Side-chain edits in a nanobody against an ArsR family regulator

The starting design was a 114-residue nanobody modelled against an ArsR family transcriptional regulator from Cardiobacteriaceae, possibly just one domain of it. All structures and binding outcomes here were computed, not measured.

Target: MMQDAVRAYRRRAILSLLEYDSDYRLSLDMLDLCLEQTGQNITYDQLQTEIAWLEEQGYISRSHPSPNLTMVTLTDRGLEIARGKARAHGIRDLRPSELRDIEARR

Starting nanobody: QVQLVESGGGLVQVGGSLRLSCVVSGSVDDLMMMGWYRQAPGKRREMVADILLNGKTFYAGSVKGRFTISRDNAKKTSYLQMNNVKPEDTGVYYCRLLSLLNYWGQGTQVTVSS

Numbering runs sequentially along each chain rather than following an antibody scheme. The nanobody's CDR3 lay along the target helix bearing Tyr9 through Tyr20 and reached the target's C-terminal region. CDR2 rested on the target's Met30, Leu33 and Gln37, while Asp29 in CDR1 formed salt bridges with the target's Arg92 and Arg95. All three CDRs touched the target's Tyr20. Each step edited the nanobody and was compared with the reference, meaning the best design so far.

Step 1. Gly35Met, in CDR1, made predicted binding much weaker. The glycine had only grazed the target's Tyr20, and the variant could not be placed confidently on the target. There may be no room for a long side chain here.

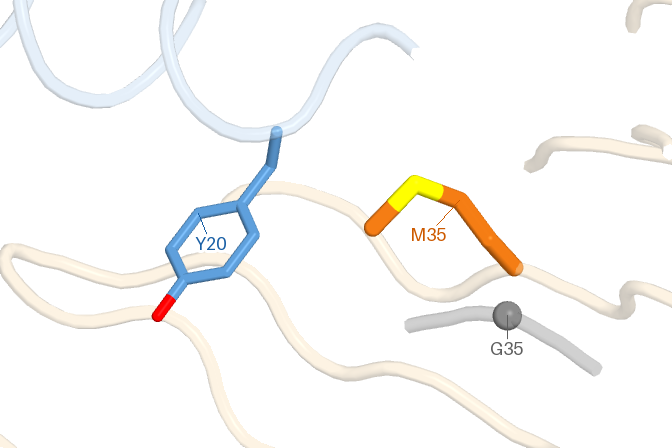
Gly35Met near the target's Tyr20, with the old side chain gray, the new one orange and target residues blue, as in all the close-ups. Dashes in these pictures mark polar contacts in a single prediction; the description keeps to bonds found in a majority of the models.

Step 2. Asp50Leu, in CDR2, was strongly disfavored by the calculation. The aspartate had lain against the target's Tyr20 and hydrogen-bonded to it. Leucine is similar in size but cannot make that bond, and no reliable complex emerged.

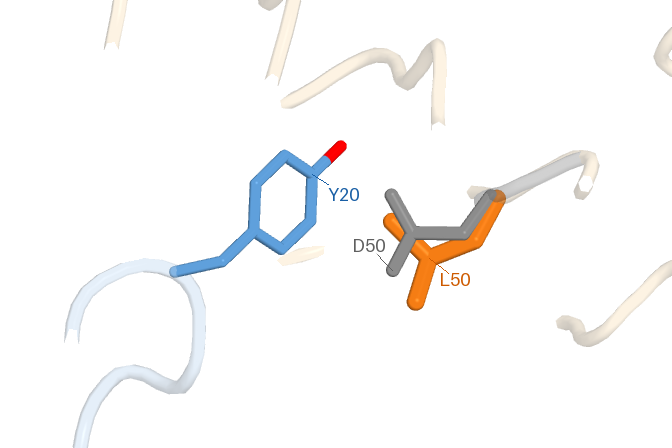
Asp50Leu overlaid on the earlier pose, beside the target's Tyr20.

Step 3. Asp50Asn was also predicted to impair binding severely, leaving the binding mode uncertain. Asparagine keeps the shape and can still hydrogen-bond, so polarity alone seemed insufficient. Taken with step 2, this suggested a need for the carboxylate, a good acceptor for the hydroxyl of the target's Tyr20.

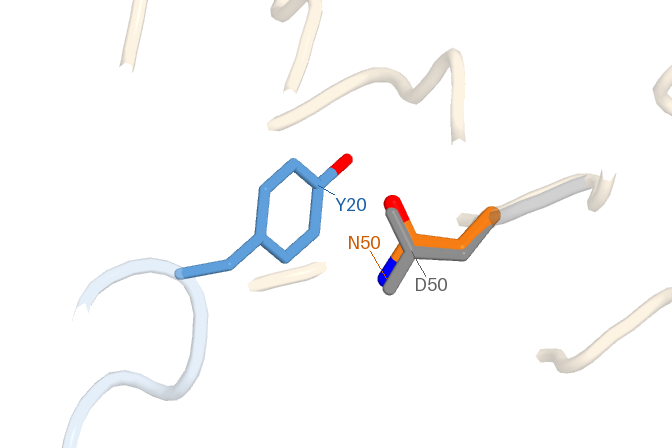
Asp50Asn superimposed on the earlier pose, with the target's Tyr20.

Step 4. For Leu100Asn, in CDR3, the predicted effect was negative. Leucine had nestled among the target's Tyr9, Arg12, Ala13 and Arg92, with its backbone hydrogen-bonded to the target's Ser16. The variant had no dependable pose, perhaps because a small amide is poorly suited to covering a ring, a methyl group and the aliphatic stems of arginines.

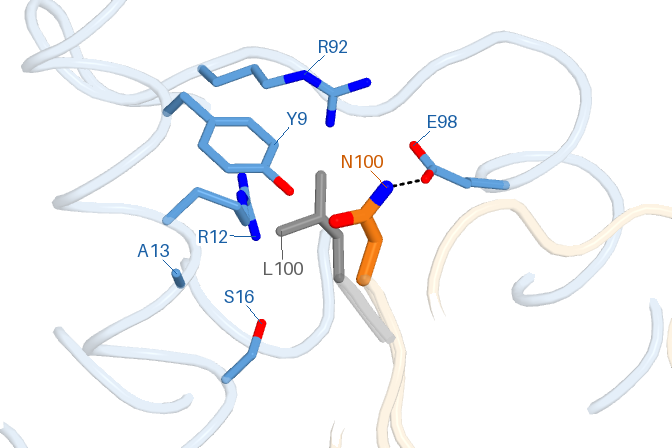
Leu100Asn among the target's Tyr9, Arg12, Ala13, Ser16, Arg92 and Glu98.

Step 5. With Arg96Tyr, in CDR3, the nanobody was expected to be a much weaker binder. Arginine had rested on the target's Tyr20 and hydrogen-bonded to its backbone. The variant's placement was unresolved; a rigid ring probably cannot do both jobs as a long, flexible donor can.

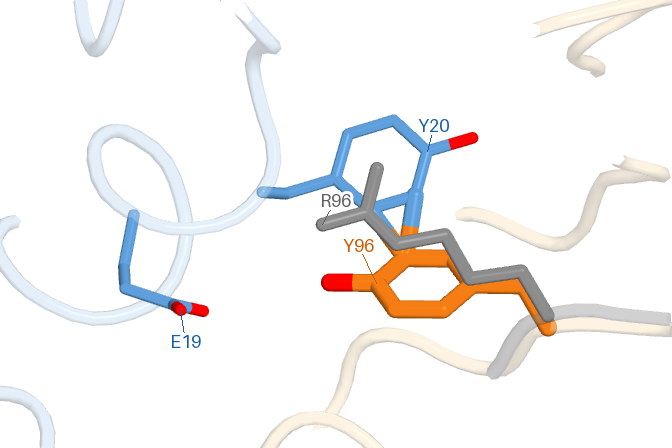
Arg96Tyr next to the target's Glu19 and Tyr20.

Step 6. Ser99Ile, also in CDR3, weakened predicted binding sharply. Serine had made only marginal contact with the target's Ser16, so the contacts explain little, and the variant gave no trustworthy structure. A bulky, branched residue might have disturbed the loop's shape.

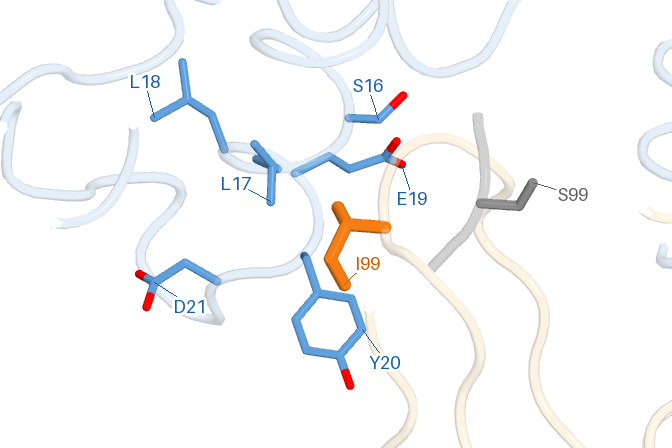
Ser99Ile laid onto the earlier pose, alongside target residues Ser16 through Asp21.

Step 7. The calculation heavily disfavored Arg96Glu, and found no convincing complex. Glutamate cannot replace arginine as a donor to the backbone of the target's Tyr20, and it would bring negative charge near the target's Glu19. Both replacements at this position thus pointed to a need for arginine's reach and hydrogen bonding.

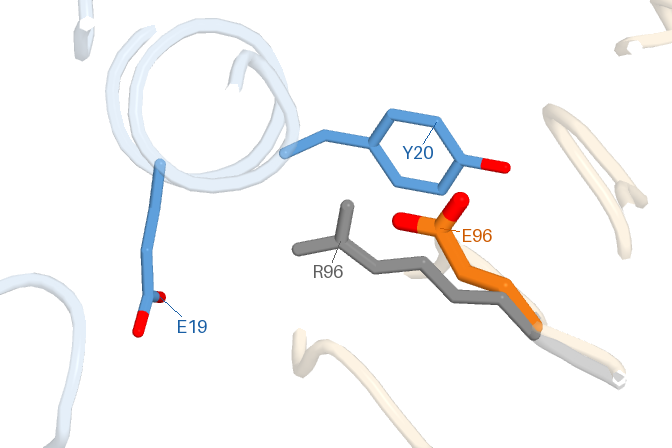
Arg96Glu overlaid on the earlier pose, near the target's Glu19 and Tyr20.

Step 8. Leu100Phe was predicted to improve binding, and became the reference. Phenylalanine kept leucine's partners on the target (Tyr9, Arg12, Ala13 and Arg92) and the backbone bond to Ser16. Its broad ring plausibly filled the site better and suited the neighboring tyrosine and arginines. Elsewhere, the nanobody's Tyr103 gained a hydrogen bond to the target's Asp101, and CDR2 packing shifted. The nanobody's Asp29 lost its salt bridge to the target's Arg92, and its Asn102 lost a bond to the target's Ser16 backbone.

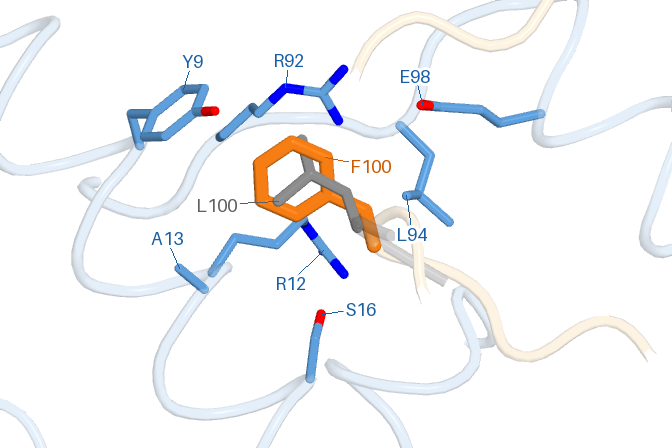
Leu100Phe with the target's Tyr9, Arg12, Ala13, Ser16, Arg92, Leu94 and Glu98.

Step 9. Asn102Tyr, in CDR3, had a large negative predicted effect. Asparagine had hydrogen-bonded to the target's Glu19, touched its Tyr20 and made a backbone bond to its Arg105. The variant could not be positioned with confidence, and tyrosine was probably too large for this polar junction.

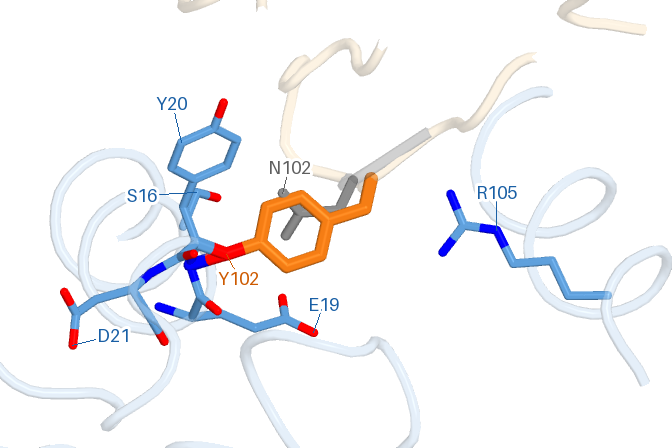
Asn102Tyr amid the target's Ser16, Glu19, Tyr20, Asp21 and Arg105.

Step 10. Predicted binding was far weaker with Phe58Glu, in CDR2. The ring had covered the target's Met30 and Leu33, and without it no reliable pose was found. A carboxylate on that nonpolar patch would likely shed water without gaining a partner.

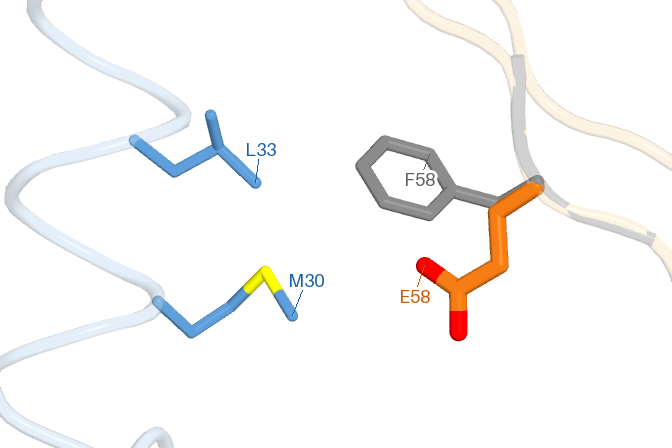
Phe58Glu placed on the earlier pose, by the target's Met30 and Leu33.

Step 11. Lys56Leu, in CDR2, was favored by the calculation and was carried forward with Phe100. Lysine had leaned on the target's Leu33 without forming a salt bridge. Leucine kept that contact and added the target's Gln37, although the nanobody's Phe58 no longer reached Leu33. An uncharged, hydrophobic side chain apparently matched this helix face better.

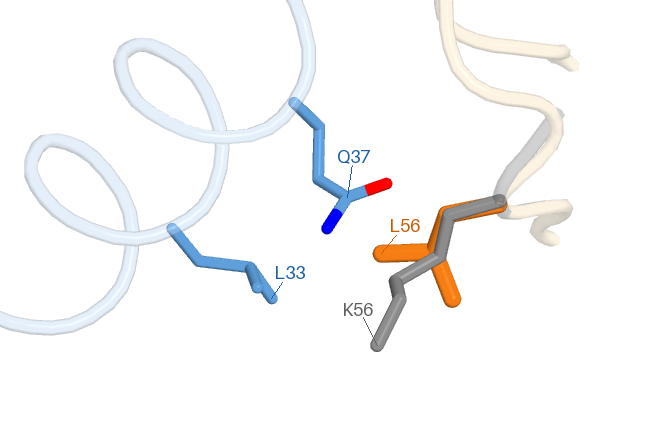
Lys56Leu beside the target's Leu33 and Gln37.

Step 12. Met33Phe, in CDR1, was predicted to impair binding. Methionine had packed against the target's Tyr20, while phenylalanine also reached the target's Leu17 and Cys34. The extra contacts did not explain the outcome, though the ring may have crowded the space.

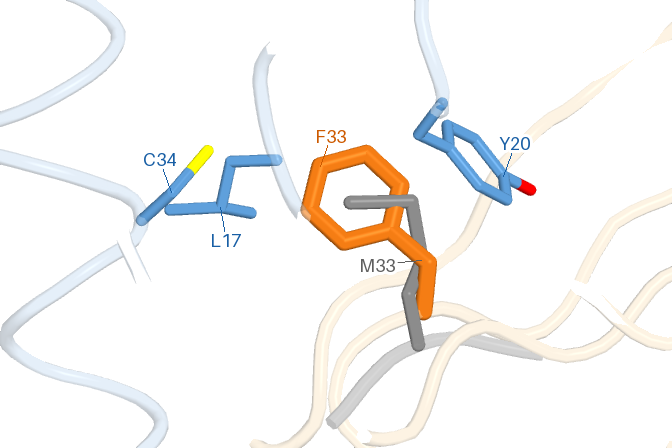
Met33Phe with the target's Leu17, Tyr20 and Cys34.

Step 13. Phe100Leu, restoring the original residue with Leu56 now present, made predicted binding much weaker. Leucine touched the same target residues, and the nanobody's Asn102 regained its bond to the target's Ser16 backbone. CDR2, however, lost packing from Leu52 and Leu53 to the target's Cys34 and Thr38, plus the backbone bond from Asn54 to the target's Gln37. Phe100 may therefore help seat the whole nanobody.

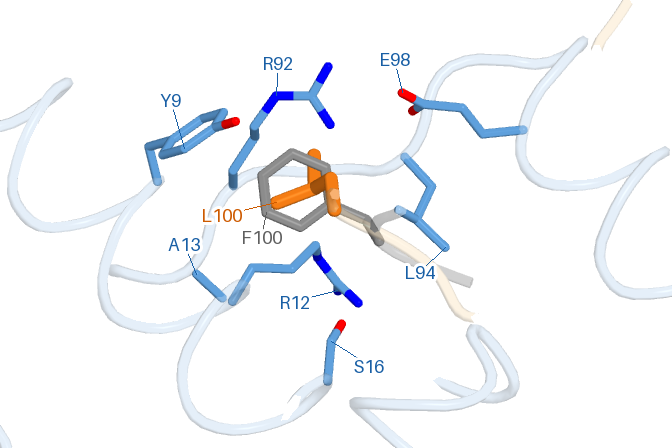
Phe100Leu among the target's Tyr9, Arg12, Ala13, Ser16, Arg92, Leu94 and Glu98.

Step 14. Met33Ile gave a design expected to be a stronger binder, which became the new reference. Like methionine, isoleucine packed only against the target's Tyr20. The nanobody's Gln1 and Leu52 gained contacts with the target's Ala104 and Thr38, respectively, while its Asn102 stopped packing on Tyr20. Given step 12, a compact, less flexible side chain may fit best here.

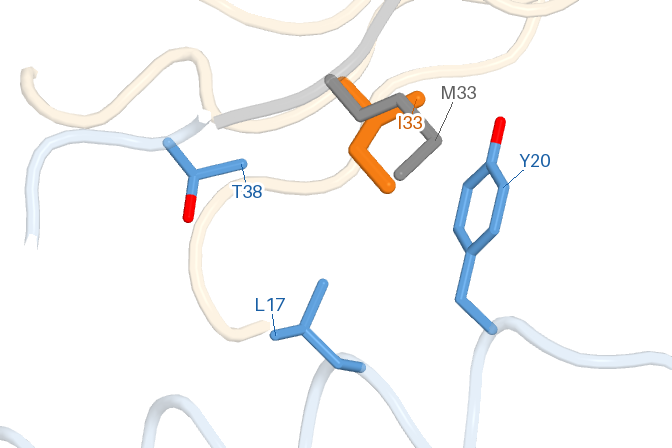
Met33Ile near the target's Leu17, Tyr20 and Thr38.

Step 15. The predicted effect of Phe100Asp was strongly negative, with no credible pose. Although the target's Arg12 and Arg92 offered positive charge, aspartate could not replace the ring's packing against them and the target's Tyr9 and Ala13. As in step 4, the site appeared to need nonpolar bulk.

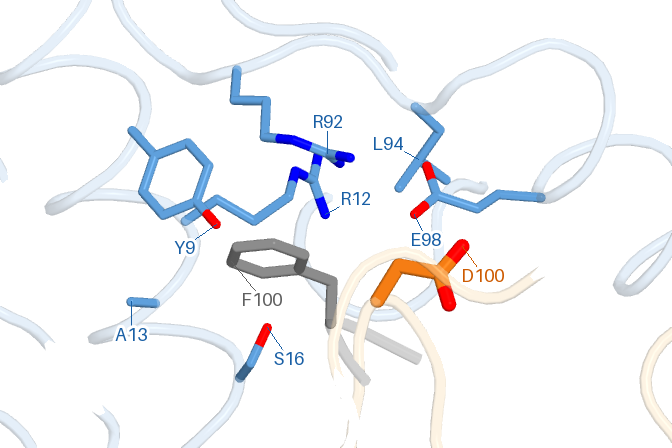
Phe100Asp overlaid on the earlier pose, with the target's Tyr9, Arg12, Ala13, Ser16, Arg92, Leu94 and Glu98.

Step 16. Leu52Asp, in CDR2, was predicted to impair binding greatly. Leucine had sat against the target's Cys34, Gln37 and Thr38, and the variant's placement was uncertain. Burying a charge against these neutral residues was probably costly.

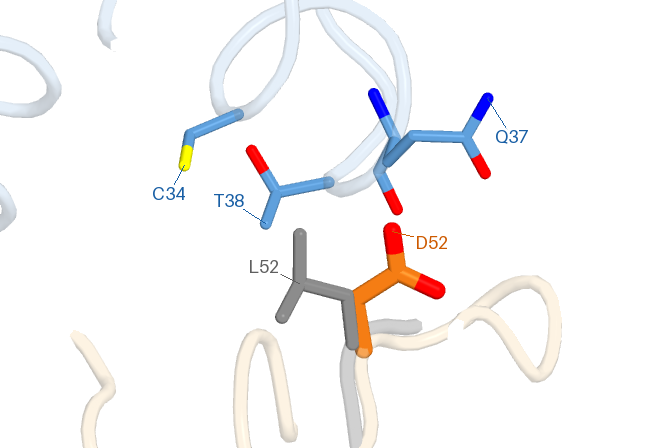
Leu52Asp superimposed on the earlier pose, by the target's Cys34, Gln37 and Thr38.

The best design came from step 14 and carried Met33Ile, Lys56Leu and Leu100Phe. Its interface was modelled confidently, and its predicted binding was much stronger than that of the starting design.

Final nanobody: QVQLVESGGGLVQVGGSLRLSCVVSGSVDDLMIMGWYRQAPGKRREMVADILLNGLTFYAGSVKGRFTISRDNAKKTSYLQMNNVKPEDTGVYYCRLLSFLNYWGQGTQVTVSS

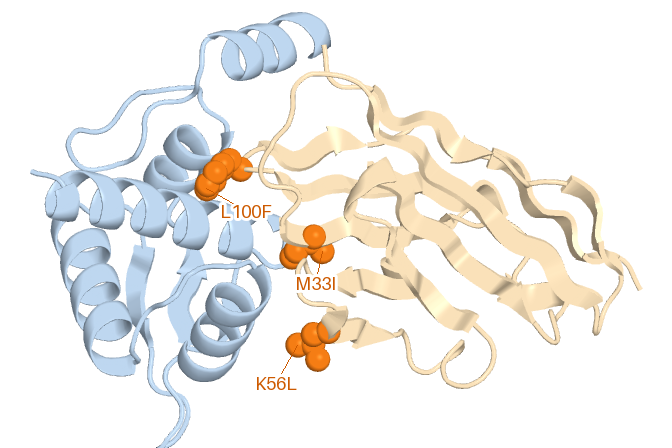
The final complex, with the target pale blue, the nanobody pale orange and the side chains that differ from the start as orange spheres.

Overall, the predictions favored three features. Around the target's Tyr20, they called for the nanobody's Asp50 and Arg96 as hydrogen-bond partners, a compact hydrophobic Ile33, and Asn102 reaching the target's adjacent Glu19. In the site formed by the target's Tyr9, Arg12, Ala13 and Arg92, they preferred an aromatic Phe100 to leucine or small polar residues. Along the target's surface from Met30 to Thr38, they favored nonpolar side chains at nanobody positions 52, 56 and 58.

The calculations argued against acidic residues at nanobody positions 52, 58, 96 and 100, against replacing Asp50 even with asparagine, and against the bulkier residues tried at 35, 99 and 102 or a ring at 33. Touching more target residues did not by itself mean stronger predicted binding.